# A minibinder against a Valvatida lipocalin-family protein

The target is a lipocalin/cytosolic fatty-acid binding domain-containing protein from Valvatida, and the binder has 65 residues. All structures and binding effects described here are computed predictions; none is measured.

Target sequence: MSGKGGFNVSGKWELESTKNYPEWLEDMGIPEAERQKSLANTPSLEIVHEGDTFDYVSRKGEVMKKVTKKIGEEYLDTAHGLSETRVPRWEGDKLVISAANNPPGRWTTTCELDCNRLLLTYTSHHDGKDGVTAKRWFARVGEPDSDFVLQQKTEQN

Starting binder: QQKIIITDEEFQGFKDPDYMLKFIEKEKKKYEEEGGKNVKEFTDKLLKNLLDFFYDYKFFFFLFQ

In silico complex, binder last:
Amino acid sequence: MSGKGGFNVSGKWELESTKNYPEWLEDMGIPEAERQKSLANTPSLEIVHEGDTFDYVSRKGEVMKKVTKKIGEEYLDTAHGLSETRVPRWEGDKLVISAANNPPGRWTTTCELDCNRLLLTYTSHHDGKDGVTAKRWFARVGEPDSDFVLQQKTEQN
Amino acid sequence: QQKIIITDEEFQGFKDPDYMLKFIEKEKKKYEEEGGKNVKEFTDKLLKNLLDFFYDYKFFFFLFQ
């Protein structure tokens, strides 16, 4: 048995299916034009997960950006034009991301393994009450890019 | 296949358009030094991708959005 109960989301993942994602975007109050951009995007994820550290890449064409998140470490989330200070934490076998101050905040994201798929669950909140819950399932399609892994281990001067 | 990896510091710097242009000039010079041809096409594509990336980043590219 591994030290993390076998939870390891390292891999190259492609979006396979969704449930209620357009409804969640609308319930979050995201404008129509921006919802269309999000829905037209077919996201893929490249993740290197080691201990409490998650490194992933965001990309557009040849441009890539490494993003690092750590359990317990606050960050400013500007997803979908929203702005909220959030913190990732473990809840059992799930990684849960929610407001750092005065939870539950505007939305909660949960990351877990569902059989052979990476499952991301998004729940909106209005005045502390749950709104719409959406899900996105990603299928594993390979390993993270080797150049991305090498860059992760290199410190900048 | 060519890859251009940006750091968190560089990304935050892109709020300043002059910084983004300086970044592009740096990448242009590296491309030229490596024997790249059609420099204008390279530069135009890079600018387009950086602008798309910076403006759309908040919608599409975080693991935990």

The binder's short N-terminal strand pairs with the target's backbone at Glu62 and Met64. Its third helix lies across the target's Ser58, Lys60, Val63 and Lys65, and its hydrophobic tail reaches Ile47, Leu95, Ile97 and Cys111. Each candidate is made from, and compared with, the parent sequence, meaning the best design so far. Edited positions always belong to the binder.

## The strand, the tail and the residues between

The first candidate combines lysine 3 to arginine, aspartate 52 to isoleucine and phenylalanine 64 to leucine, and the model suggests looser binding. In the parent, Lys3 forms a salt bridge with target Asp145, Asp52 rests on target Lys60, and Phe64 meets the target's hydrophobic Leu95, Ile97 and Cys111. The candidate has no reliable placement, so its contacts cannot be read.

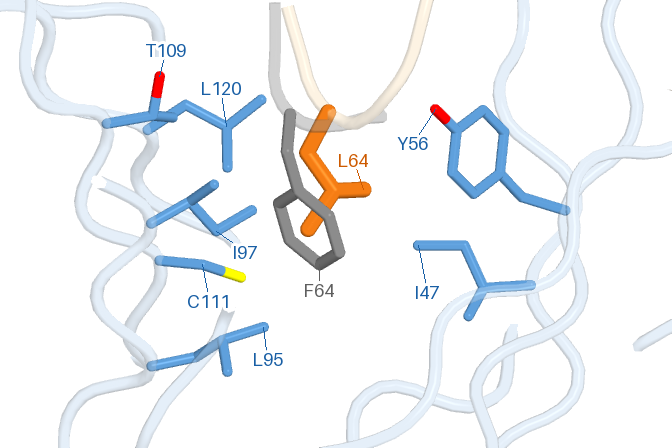
Phenylalanine 64 to leucine, with the old side chain gray, the new one orange, and target residues including Leu95, Ile97 and Cys111 blue. Only one of the repeated predictions is pictured each time, with dashes for its possible hydrogen bonds; some don't hold up in repeat predictions, and the text doesn't count them.

Isoleucine 6 to leucine with leucine 46 to phenylalanine is a probable impairment. Ile6, in the paired strand, lies against target Val63 and Lys65, while Leu46 in the third helix only grazes target Glu62 and Val63. Leucine favors strands less than isoleucine does, which may matter, but the complex is too uncertain to tell.

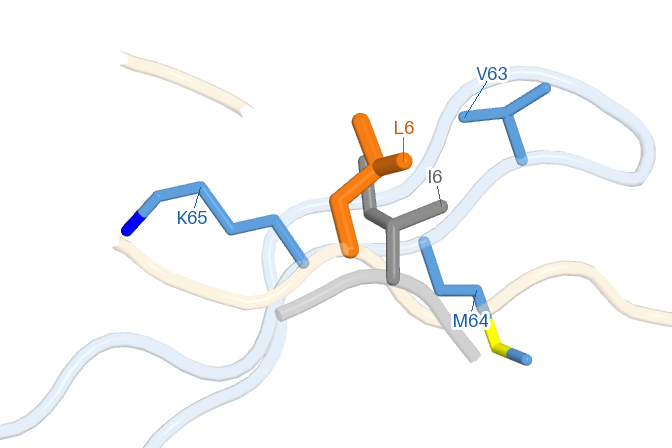
Isoleucine 6 to leucine near target Val63, Met64 and Lys65.

The candidate with isoleucine 4 to phenylalanine and phenylalanine 64 to leucine should bind less tightly. It alters both ends of the interface, including the strand residue bonded to target Glu62 and Met64, and yields no dependable pose. Leu64 has again come with another edit, so its own effect is unknown.

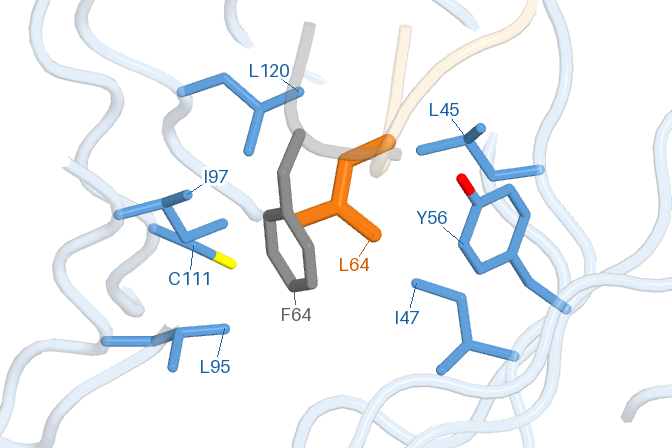
Phenylalanine 64 to leucine among target Ile47, Leu95, Ile97 and Cys111.

For this binder, tyrosine 57 to leucine is predicted to hinder binding. Tyr57 extends from the third helix over target Ser58 and Lys65. This edit alone leaves the docking uncertain, perhaps because leucine lacks the ring's reach and flat surface.

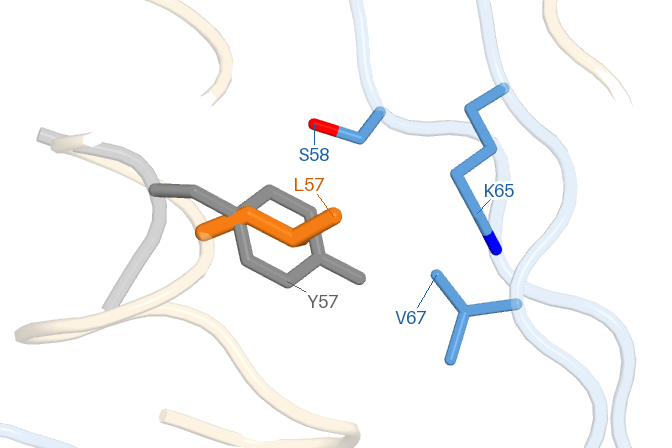
Tyrosine 57 to leucine beside target Ser58, Lys65 and Val67.

Isoleucine 5 to leucine, phenylalanine 11 to glutamine and leucine 50 to methionine together lower the predicted affinity and are dropped. The original side chains touch target Met64 and Gln151, Lys65, and Val63, respectively. No trustworthy pose shows which loss matters, and the starting design remains the parent.

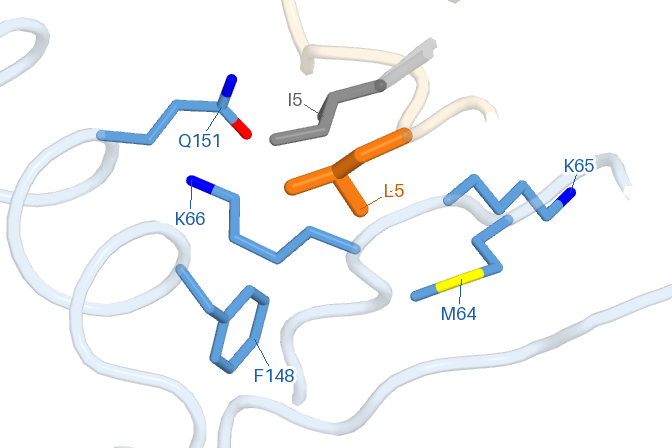
Isoleucine 5 to leucine near target Met64 and Gln151.

## The helices against the target's sheet

With phenylalanine 53 to leucine, aspartate 56 to glutamate and phenylalanine 59 to tyrosine, all in the third helix, the modeled complex suggests tighter binding. The pose shifts. Leu53 keeps target Ser58 and Lys60 from the ring's broader footprint, and position 56 trades its salt bridge with target Lys37 for one with Lys60. Tyr59 stays on target Glu34 and His80, adding a backbone hydrogen bond to the latter.

In the tail, Phe61 gains target Trp24 and Leu25, while Leu63 stops packing against target Tyr56. The benefit may come from the reseating as a whole, and all three edits are carried forward.

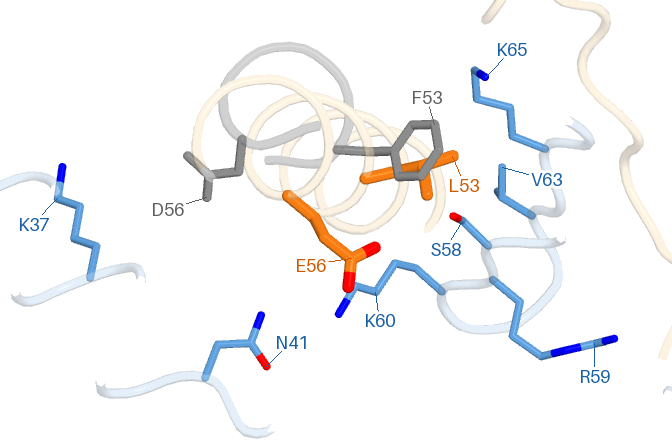
Phenylalanine 53 to leucine and aspartate 56 to glutamate near target Lys37, Ser58, Lys60 and Val63.

In the first helix, aspartate 8 to glutamate with phenylalanine 11 to leucine is a probable large improvement. The longer acid leaves target Lys65 to pair with Lys69 and lie against Val67, while Leu11 maintains the contact with Lys65. Binder Ile6 gains a backbone hydrogen bond to target Lys66, and binder Ile4 and Leu53 settle on target Val63, although Glu56 loses its bridge to target Lys60. The extended strand pairing plausibly contributes, and both edits join the parent sequence.

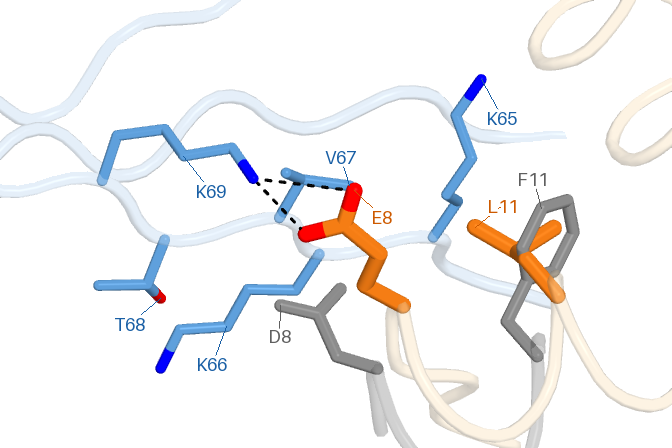
Aspartate 8 to glutamate and phenylalanine 11 to leucine along target Lys65, Val67 and Lys69.

## The loops and the ends of the helices

The variant with lysine 3 to asparagine and phenylalanine 60 to glutamate should bind about as well as the parent, which stays. Asn3 replaces a like-charge encounter with target Arg59 by a hydrogen bond. In the tail, position 60 gives up packing on target Asn41 for a salt bridge with Arg136. Such polar gains may only repay the cost of shedding water and losing the ring.

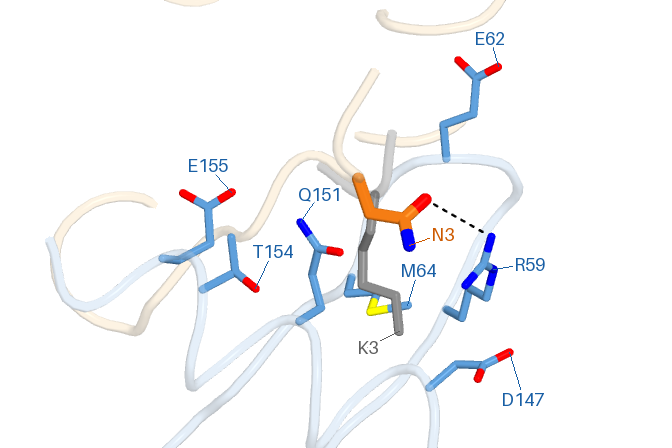
Lysine 3 to asparagine near target Arg59, Met64 and Gln151.

Restoring two starting residues, leucine 11 to phenylalanine and tyrosine 59 to phenylalanine, is expected to hinder binding greatly. Phe59 keeps the contacts with target Glu34 and His80, including the backbone hydrogen bond, and Phe11 still touches target Lys65. However, binder Glu8 retreats from target Lys69 to Lys65, and binder Ile6 loses its bond to target Lys66. The bulkier residue at 11 may obstruct the extended pairing, though neither edit is isolated.

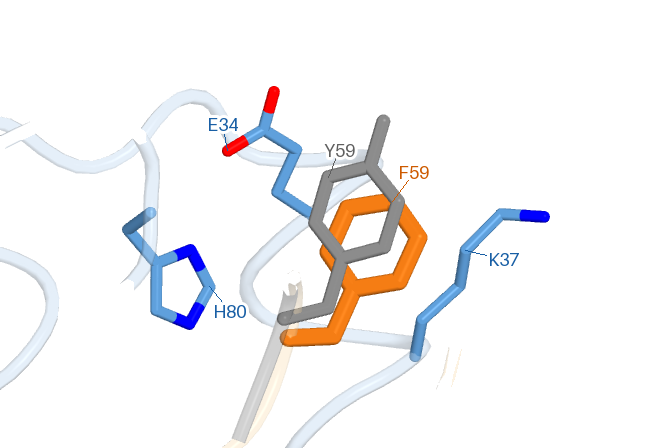
Tyrosine 59 to phenylalanine beside target Glu34, Lys37 and His80.

Lysine 58 to methionine, late in the third helix, improves predicted binding and enters the parent sequence. Both residues bond backbone to backbone with target His80, and binder Gln65 loses its contact with target Asp77. These contacts do not explain the gain; an uncharged side chain may simply sit more easily here.

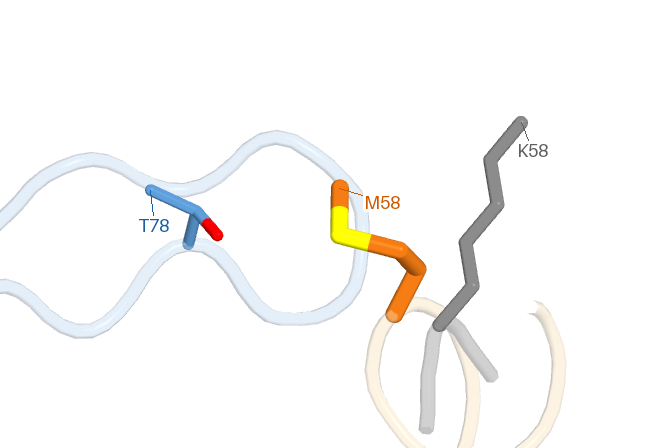
Lysine 58 to methionine near target Thr78.

For leucine 63 to methionine in the tail, the model suggests essentially unchanged binding, and the parent stays. Methionine keeps target Cys111 and Leu120 and also reaches Phe54. This hydrophobic pocket appears to accept either side chain.

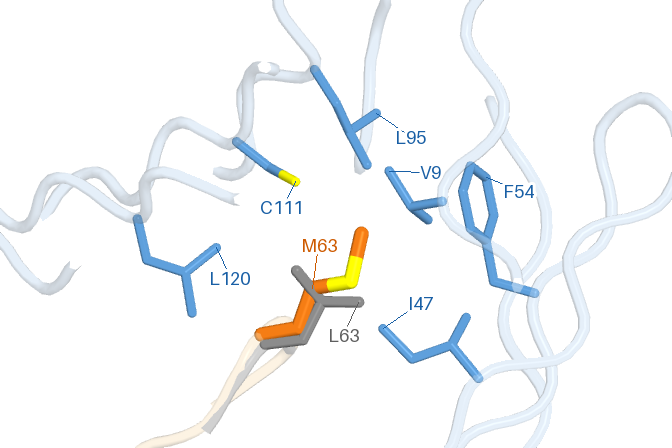
Leucine 63 to methionine among target Phe54, Cys111 and Leu120.

## Packing around target Val63 and the tail

Isoleucine 4 to glycine with phenylalanine 60 to glutamine is a probable severe impairment. Gly4 loses the packing on target Val63 and the backbone bond to Glu62, and neighboring binder Ile6 slips off target Val63 and Lys65. Gln60 only brushes target Asn41 and Pro43, where the ring covered Ser38 and Asn41. Since a polar residue at 60 was tolerated earlier, the flexible glycine is the likelier cause.

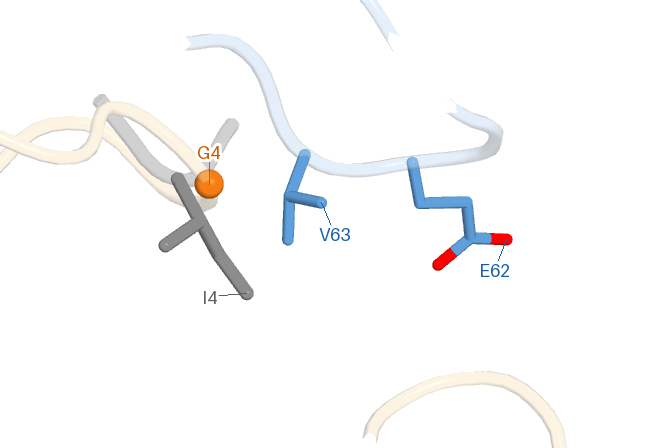
Isoleucine 4 to glycine beside target Glu62 and Val63.

The candidate with leucine 53 to alanine and phenylalanine 62 to lysine should bind less tightly. Alanine scarcely reaches the patch that leucine fills between target Ser58, Lys60, Val63 and Lys65. In the tail, Lys62 keeps target Leu45 and Tyr56 and forms hydrogen bonds to Tyr56 and Tyr122, but loses Pro43. The new bonds apparently cannot offset the reduced packing.

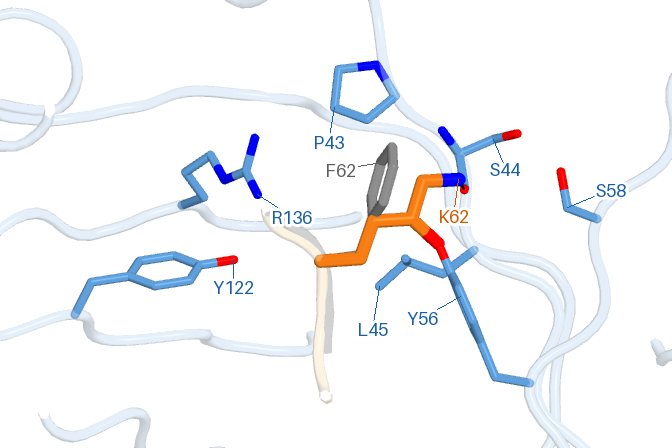
Phenylalanine 62 to lysine near target Pro43, Leu45, Tyr56 and Tyr122.

Together, isoleucine 5 to tyrosine, glutamate 8 to alanine and leucine 11 to isoleucine are predicted to hinder binding greatly. Tyr5 adds target Gln151 to its contact with Met64, and Ile11 still meets target Lys65, but Ala8 cannot form the salt bridge to target Lys69. Binder Leu53 and Glu56 also lose target Lys65, and binder Tyr57 leaves target Val67, suggesting a disturbance that spreads to the third helix.

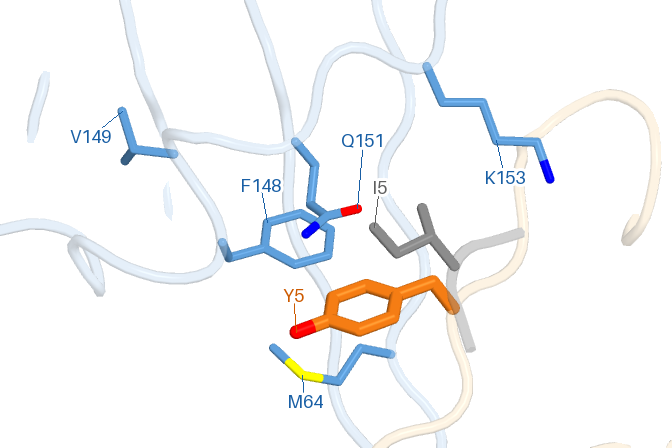
Isoleucine 5 to tyrosine near target Met64 and Gln151.

Asparagine 49 to glutamine, tyrosine 59 to serine and phenylalanine 62 to valine give far weaker predicted binding and are dropped. Gln49 preserves the contacts with target Lys60 and Val63 and adds a hydrogen bond to Glu62. Ser59, however, nearly loses touch with target Glu34 and His80, as does Val62 with target Pro43, Leu45 and Tyr56. Removing the aromatic surfaces probably outweighs the added bond.

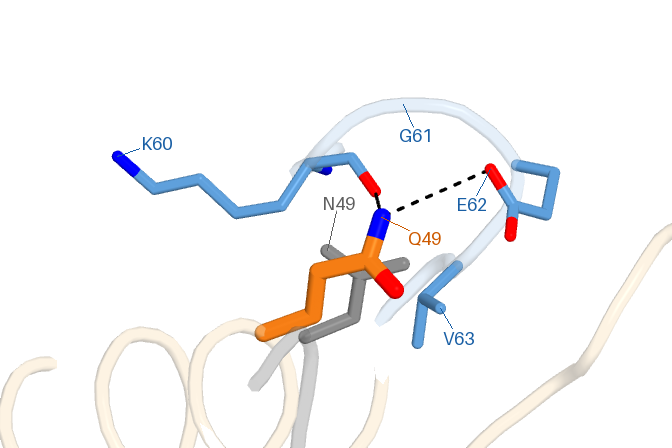
Asparagine 49 to glutamine beside target Lys60, Glu62 and Val63.

## The third helix over target Ser58 and Lys65

For glutamate 56 to aspartate alone, the model suggests much looser binding. The salt bridge to target Lys65 survives, but the hydrogen bond to Ser58 disappears, and binder Leu50 comes away from target Val63. With the charge unchanged, glutamate's extra methylene seems to matter by letting it reach both partners.

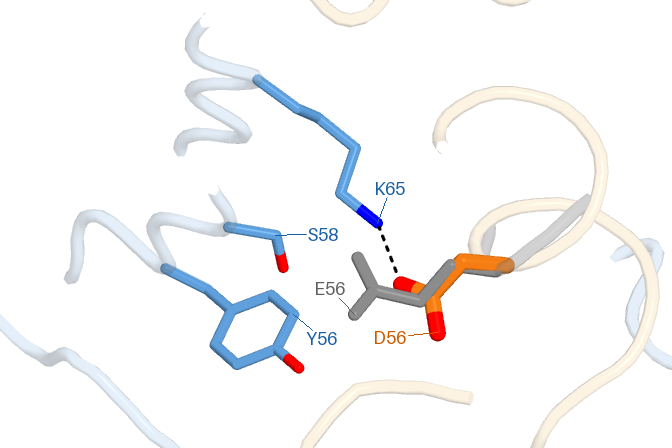
Glutamate 56 to aspartate near target Tyr56, Ser58 and Lys65.

Glutamate 10 to aspartate with leucine 53 to valine is a probable large impairment. Position 10 has no stable target contact either way. The shorter Val53 loses target Ser58, and binder Ile4, Ile5 and Ile6 lose packing on target Val63, Met64 and Lys65, respectively. Both new residues also favor helices less than those they replace, so either could contribute.

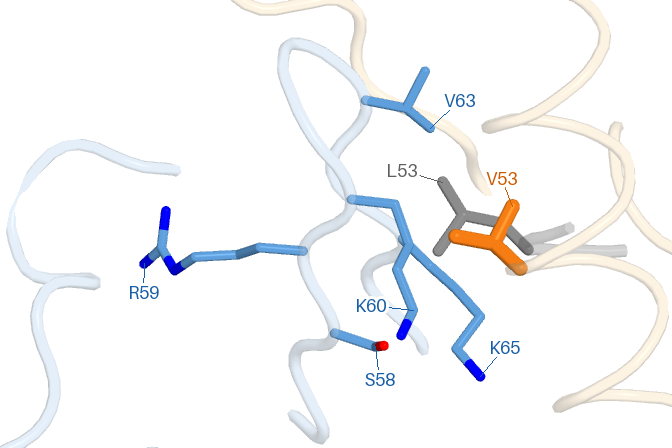
Leucine 53 to valine among target Ser58, Lys60, Val63 and Lys65.

## The assembled interface

The best design is the candidate that introduced Met58, which also carries Glu8, Leu11, Leu53, Glu56 and Tyr59. It is predicted to bind far better than the start, with a confidently modeled interface.

Final binder: QQKIIITEEELQGFKDPDYMLKFIEKEKKKYEEEGGKNVKEFTDKLLKNLLDLFYEYMYFFFLFQ

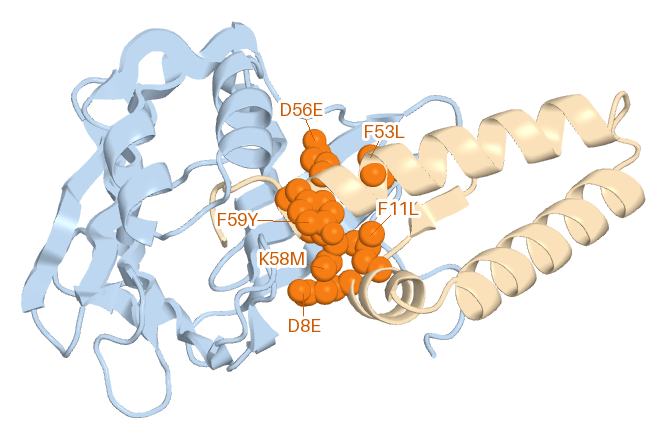
The final complex, with the target pale blue, the binder pale orange, and side chains that differ from the start as orange spheres.

The predictions favor a binder that pairs a strand with the target's Glu62, Met64 and Lys66, using isoleucines at positions 4 to 6. Next to it, they favor Glu8 reaching target Lys69 together with Leu11 on target Lys65. In the third helix, the preferred set is leucine at 53, glutamate at 56 to span target Ser58 and Lys65, tyrosines at 57 and 59, and methionine over lysine at 58.

The favored tail is hydrophobic. Its Phe61 lies against target Trp24 and Leu25, Phe62 against Leu45 and Tyr56, and Phe64 against Leu95 and Ile97, while position 63 takes leucine or methionine.

The clearest edits to avoid, each tested alone, are aspartate at 56 and leucine at 57. Evidence from combined edits also argues against glycine in the strand, alanine at 8, phenylalanine at 11, and smaller side chains at 53, 59 and 62. In these models, an added polar contact does not make up for lost packing and reach well enough to improve the design.